# A helical minibinder against ZapA

A phenylalanine juts from the C-terminal helix of ZapA, a cell division protein, here from Terriglobia. Leucines and isoleucines flank it, and charged residues lie farther along the site. The starting design was an 87-residue minibinder that met this surface with two helices.

Target sequence: MDKKPVRVSIFNQSYTLLASGDASEVETLAQEVDELLHSISGKVGTADSTRIAVLACLHLADRLRTRERDLNQINSKSEQFALLLDQAIGS

Starting binder: SSELIEKLEKEAGAPAELFISFLEGFIKTADSAIEKNEEEKKNGGDSEELDKKIKILEKLKKLFQEEMKEIKEEAKEKKAKIRAAFQ

Folding the sequences together gives this model.
């Protein structure tokens, strides 16, 4: 229930975030976001931080959708294989 | 950066690692079932029926091994695409 303030730096700006659990997890997420923003900035060559942030959001949304799709496919194949194996064994 | 690329590669490979773990379990189950049917043959079971079961289990084992090979190659390709996107 208690949240603790955690200070992070993202894209050369400081933020104080509230962590309900492990402060190192929040720090790791901030580092990952910072690295993504710098990578996008290097590719697009603009100083417009709002544009870079929007592109980062699109990248993260695509990663989430892709991971959800991959996990769904694995679950579906695993269920199919388990059924085939059960049929062959006679259970 | 190199750290971001490594994190993205680890993330891209995690579904494959999970599926490989499932396939390894399926292969072990198939091997155990084959061994059980072979033992039943030695103990006087219906050899023709048991041979049919063993043949099906061997085919499923090959399917699981082929899927493991394919998912490893797909994971390798995903990791290569991630590195190419950052060059």

No assay was run: every structure and outcome here was computed. Each step mutated the incumbent, the best binder so far, and was compared with it.

## Helix 2 and the target's Phe81

In step 1, the L60Q+L63H variant was predicted to engage the target far less strongly than the incumbent did. Binder Leu60 had rested on target Leu84 and Leu85, and binder Leu63 on target Phe81. The variant had no reliable pose, perhaps because polar side chains covered this greasy patch poorly.

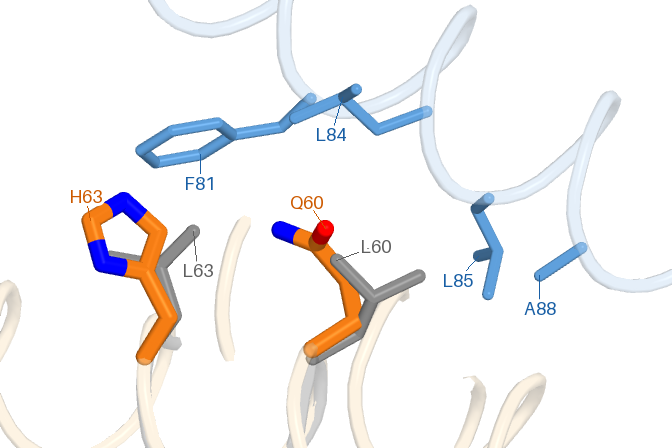
L60Q+L63H, laid onto the earlier pose near target Phe81, Leu84 and Leu85, with old side chains gray, new ones orange and target residues blue. These views use one predicted model apiece and draw its polar contacts as dashes; only those that persist from model to model count as bonds in the text.

In step 2, the E67D+K81A variant bound far worse in the prediction. Binder Glu67 had formed a salt bridge with target Lys77 and leaned on target Phe81, while binder Lys81 had no stable partner. The shorter aspartate may have fallen out of reach, but the variant could not be placed confidently enough to tell.

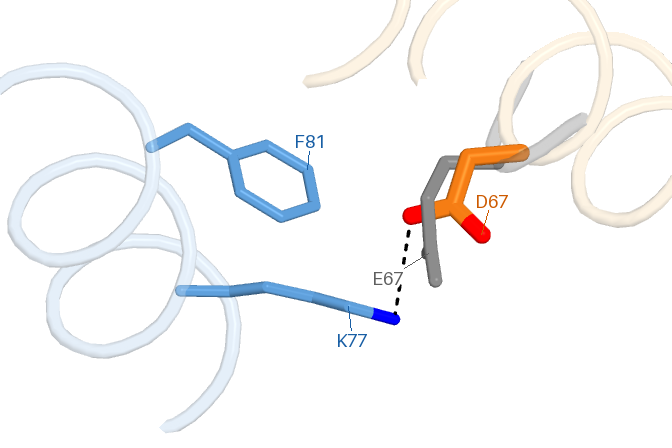
E67D beside target Lys77 and Phe81.

## Helix 1 and the charged surface

Step 3, K7H+E11W, lowered predicted affinity. Binder His7 still lay against target Glu32. Binder Trp11 lay against target Arg63 and Arg67 and made a backbone hydrogen bond with the latter, but Glu11's salt bridges to both were gone. Binder Leu8 also lost target Arg63. Bulk seemed a poor substitute for charge pairing.

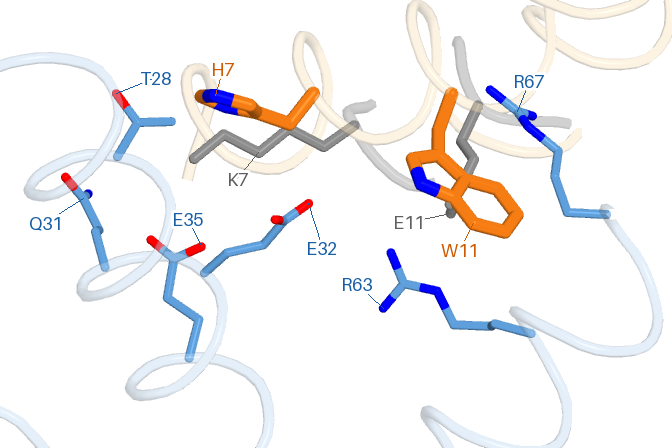
K7H+E11W near target Glu32, Arg63 and Arg67.

With E3K+F22H applied in step 4, predicted binding was enhanced, and the variant became the incumbent. Binder Glu3 had hydrogen-bonded to target Gln31 but sat near the like charge of target Glu35, which Lys3 only grazed. At binder position 22, histidine gave up phenylalanine's contact with target Ile74 and gained a hydrogen bond to target Ser78. Either that bond or relief of repulsion could have helped.

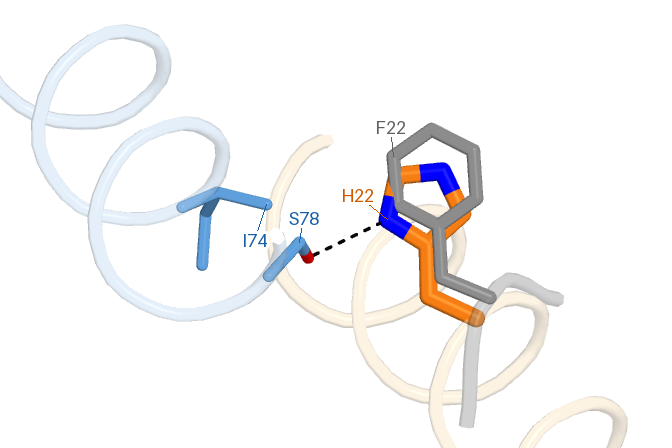
F22H beside target Ile74 and Ser78.

## Along the length of helix 2

Upon I56N+A85N in step 5, the complex was predicted to form about as readily, so the incumbent stayed. Binder Ile56 had only brushed target Ala88, and Asn56 found no steady partner. Binder position 85 kept its backbone hydrogen bond with target Lys43. Neither side chain appeared to contribute much.

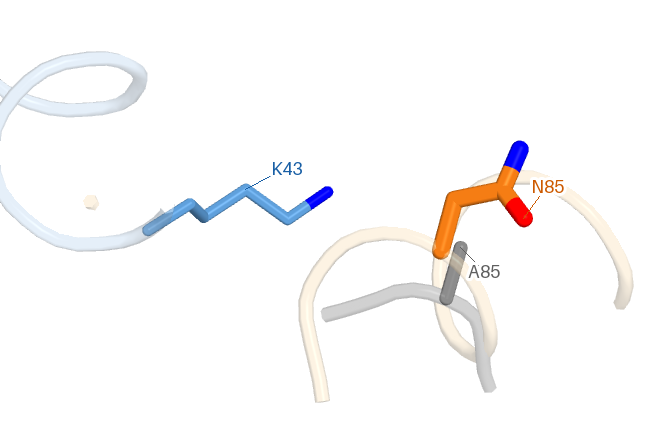
A85N beside target Lys43.

Once K53L+F64W was introduced in step 6, the design became a far weaker binder in the model, with no dependable pose. Binder Lys53 had hydrogen-bonded to the backbone of target Ser91, which a leucine side chain cannot do. Binder Phe64 had fitted against target Phe81 and Leu85, where tryptophan may have been too large.

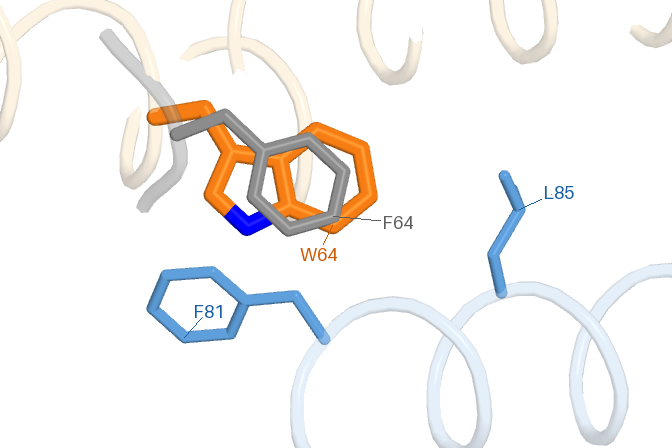
F64W beside target Phe81 and Leu85.

In step 7, the K3R+F64V variant was predicted to engage the target far less strongly, and its pose was also unresolved. Arginine preserved the charge at binder position 3, a light contact with target Glu35. Valine, short and poorly suited to helices, removed the ring that met target Phe81 and Leu85, making it the likelier cause.

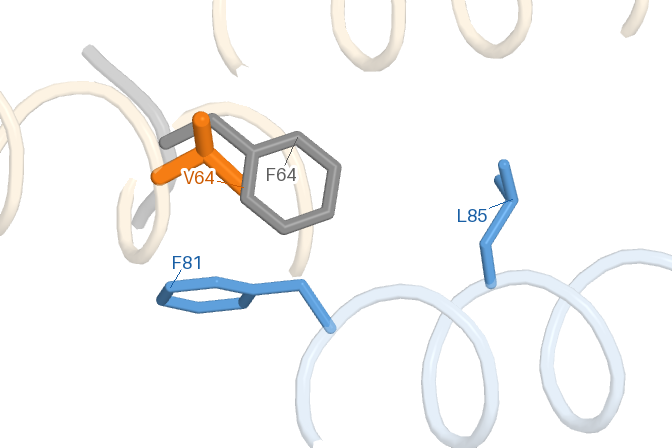
F64V beside target Phe81 and Leu85.

## The contact face of helix 1

In step 8, the L4Y+L8V variant bound about equally in the prediction and was not kept. Binder Leu4 had only skimmed target Ser39. Tyr4 reached target Glu32, Glu35 and Leu36 and hydrogen-bonded to target His59 and Arg63, while binder Val8 retained target Arg63. The contacts did not explain why this richer network brought no gain.

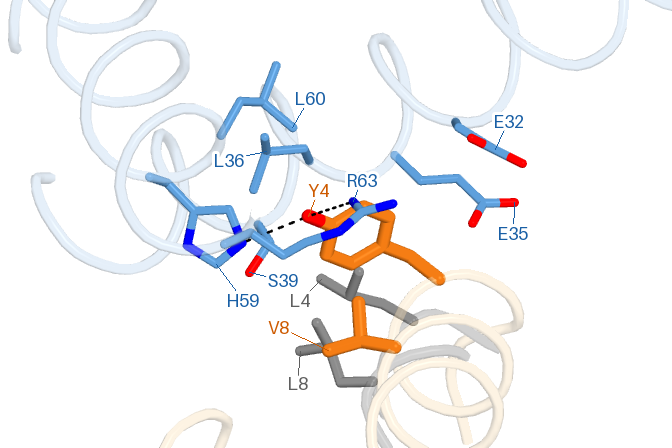
L4Y+L8V near target Glu32, Glu35, Leu36, His59 and Arg63.

Step 9, L8N+F19I, lowered predicted affinity sharply. Binder Asn8 let go of target Arg63. Binder Phe19 had spanned target Ile74, Lys77 and Phe81, whereas Ile19 reached only Ile74. Binder Phe64 also lost target Leu85. Thinner nonpolar coverage plausibly accounted for the drop.

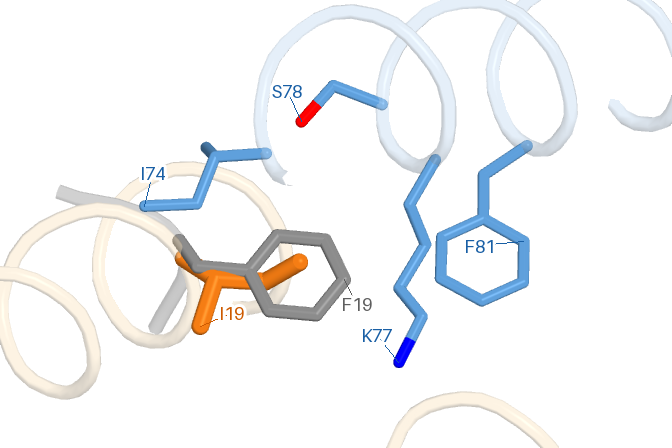
F19I near target Ile74, Lys77 and Phe81.

With K7I+F26L applied in step 10, predicted binding was greatly reduced. Binder Ile7 still touched target Glu32 but could not keep lysine's salt bridge. Binder Leu26 held target Phe81, Ala82 and Leu85 but fell short of target Ser78, which the phenylalanine had reached. Either loss could have mattered.

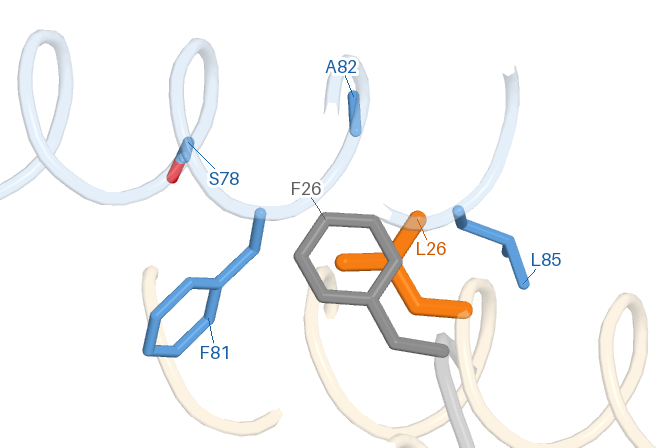
F26L near target Ser78, Phe81, Ala82 and Leu85.

## Around the target's Asp70, Ile74 and Ser78

Upon H22I+I56T+K78R in step 11, the complex was predicted to form more readily, and all three mutations were carried forward. Binder Ile22 gave up the hydrogen bond to target Ser78, only grazing it and target Ile74, so that bond was evidently dispensable. Binder Thr56 remained marginal at target Ala88, binder Arg78 kept the salt bridge to target Asp70, and binder Glu67 added packing against target Lys77. These small shifts did not clearly explain the gain.

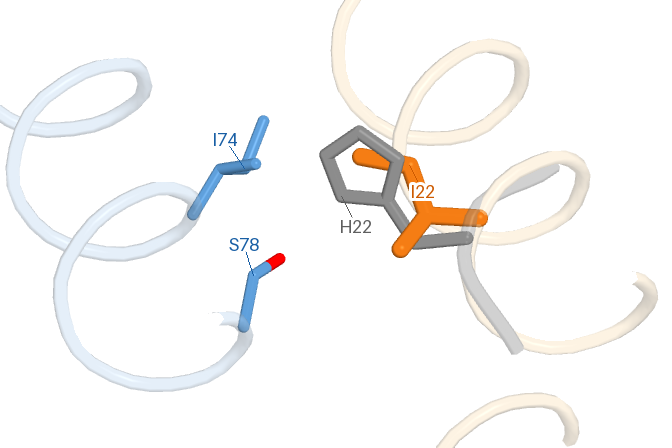
H22I beside target Ile74 and Ser78.

Once K3P+L18D+L23F was introduced in step 12, the design became a far weaker binder in the model. Binder Pro3 loosened the contact with target Glu35, and binder Asp18 lost leucine's hold on target Ile74. Binder Phe23 still met target Phe81, but binder Phe19 no longer did. A charge in place of a nonpolar contact, or crowding among the rings, may have been responsible.

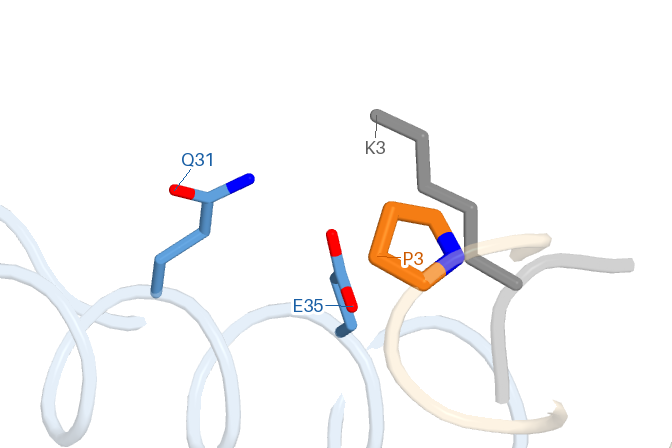
K3P near target Gln31 and Glu35.

## The binder's termini and the aromatic patch

In step 13, the K7R+A85S variant was predicted to engage the target more strongly and became the incumbent. Binder Arg7 maintained the salt bridge to target Glu32, while binder Ser85 lost the backbone hydrogen bond with target Lys43. Binder Ser2 gained a hydrogen bond to target Glu35, and binder Lys3 settled against target Gln31. A better-seated N-terminus may have been the benefit.

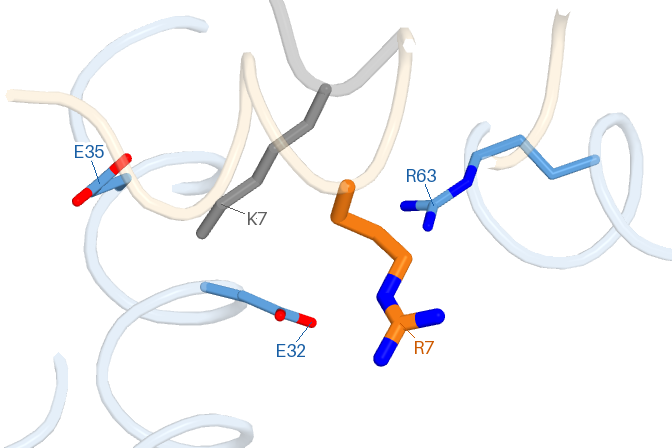
K7R near target Glu32, Glu35 and Arg63.

In step 14, the I22K+F64Y variant bound worse in the prediction. Binder Lys22 lay against target Ile74, bringing a charge near nonpolar surface. Binder Tyr64 stayed on target Phe81 and added a hydrogen bond to its backbone. Farther off, binder Ser2 and Lys3 lost their hydrogen bonds with target Glu35, which may have outweighed the new bond.

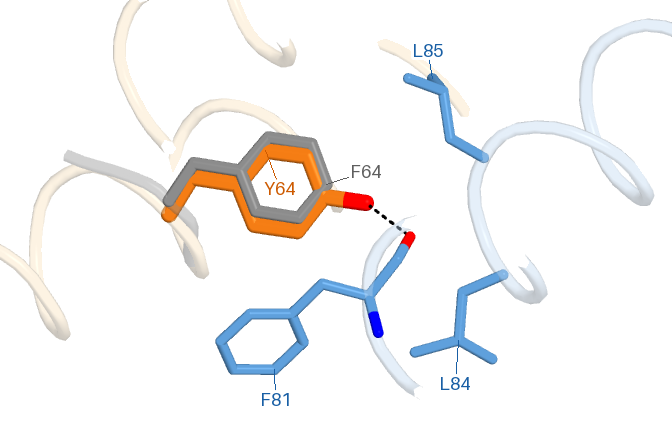
F64Y near target Phe81, Leu84 and Leu85.

Step 15, L4Q+F19Y+L57Q, lowered predicted affinity steeply. Binder Gln4 only skimmed target Glu35 and Leu36, where leucine had been seated, and binder Ser2 and Lys3 lost their contacts. Binder Tyr19 kept target Ile74 and Lys77 but lost Phe81. Binder Gln57 stayed on target Ala88 and hydrogen-bonded to its backbone. New salt bridges, from binder Arg7 to target Glu35 and binder Glu11 to target Arg67, apparently could not offset the lost packing.

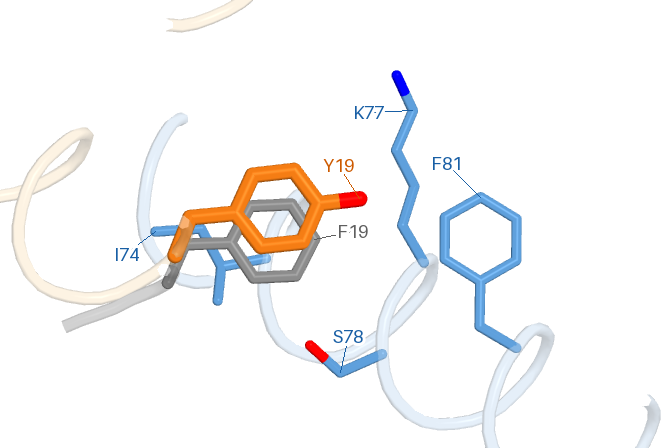
F19Y near target Ile74, Lys77 and Phe81.

With K3E+I22L applied in step 16, predicted binding was greatly reduced. Binder Glu3 again placed a negative charge near target Glu35, binder Ser2 and Leu4 lost their hydrogen bonds with that residue, and Leu4 left target Leu36. Binder Leu22 grazed target Ile74 and Ser78 much as isoleucine had. Repulsion was therefore the likelier cause, consistent with step 4, although position 3 was never changed alone.

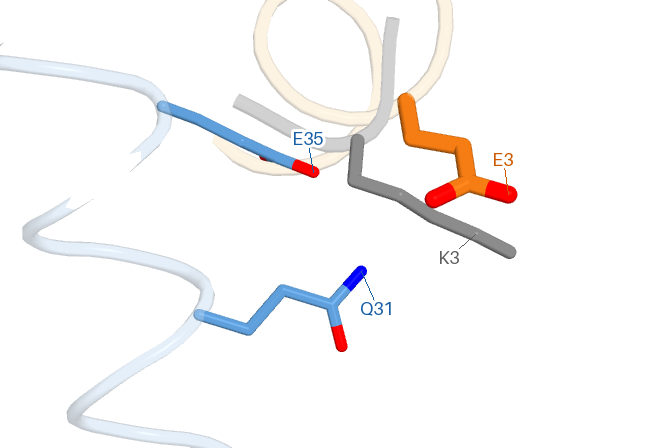
K3E near target Gln31 and Glu35, with the old binder laid onto the new pose.

## The whole interface

The best design came from step 13 and carried E3K+K7R+F22I+I56T+K78R+A85S. It had a confidently modelled interface and was predicted to bind far better than the start.

Final binder: SSKLIERLEKEAGAPAELFISILEGFIKTADSAIEKNEEEKKNGGDSEELDKKIKTLEKLKKLFQEEMKEIKEEAKERKAKIRASFQ

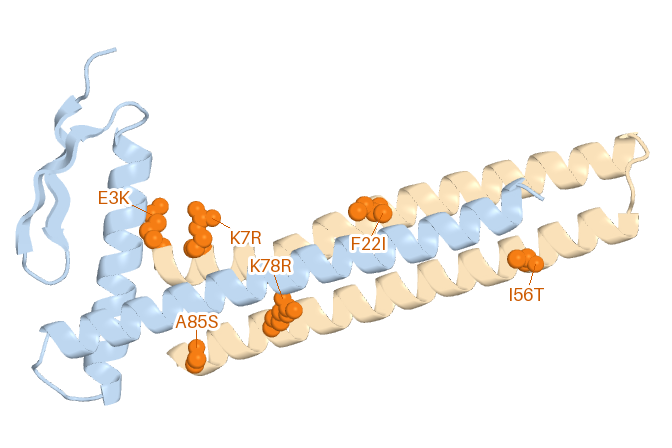
The final complex, with the target pale blue, the binder pale orange and side chains that differ from the start as orange spheres.

The predictions favored a nonpolar cradle around target Phe81, Leu84 and Leu85, built from binder Phe19, Leu23, Phe26, Leu60, Leu63 and Phe64. Binder Leu4, Leu8, Leu18 and Leu57 extended the packing. Around this core they favored complementary charges: binder Arg7 with target Glu32, binder Glu11 with target Arg63, binder Glu67 with target Lys77, and binder Arg78 with target Asp70. Lysine suited binder position 3, near target Glu35, while binder positions 56 and 85 seemed tolerant.

Because mutations came in groups, the cautions remain inferences. The predictions argued against an acid at binder position 3, polar replacements for the core leucines, replacing the phenylalanines at binder positions 19, 26 and 64, and trading salt bridges for bulk. Extra hydrogen bonds did not reliably improve predicted binding.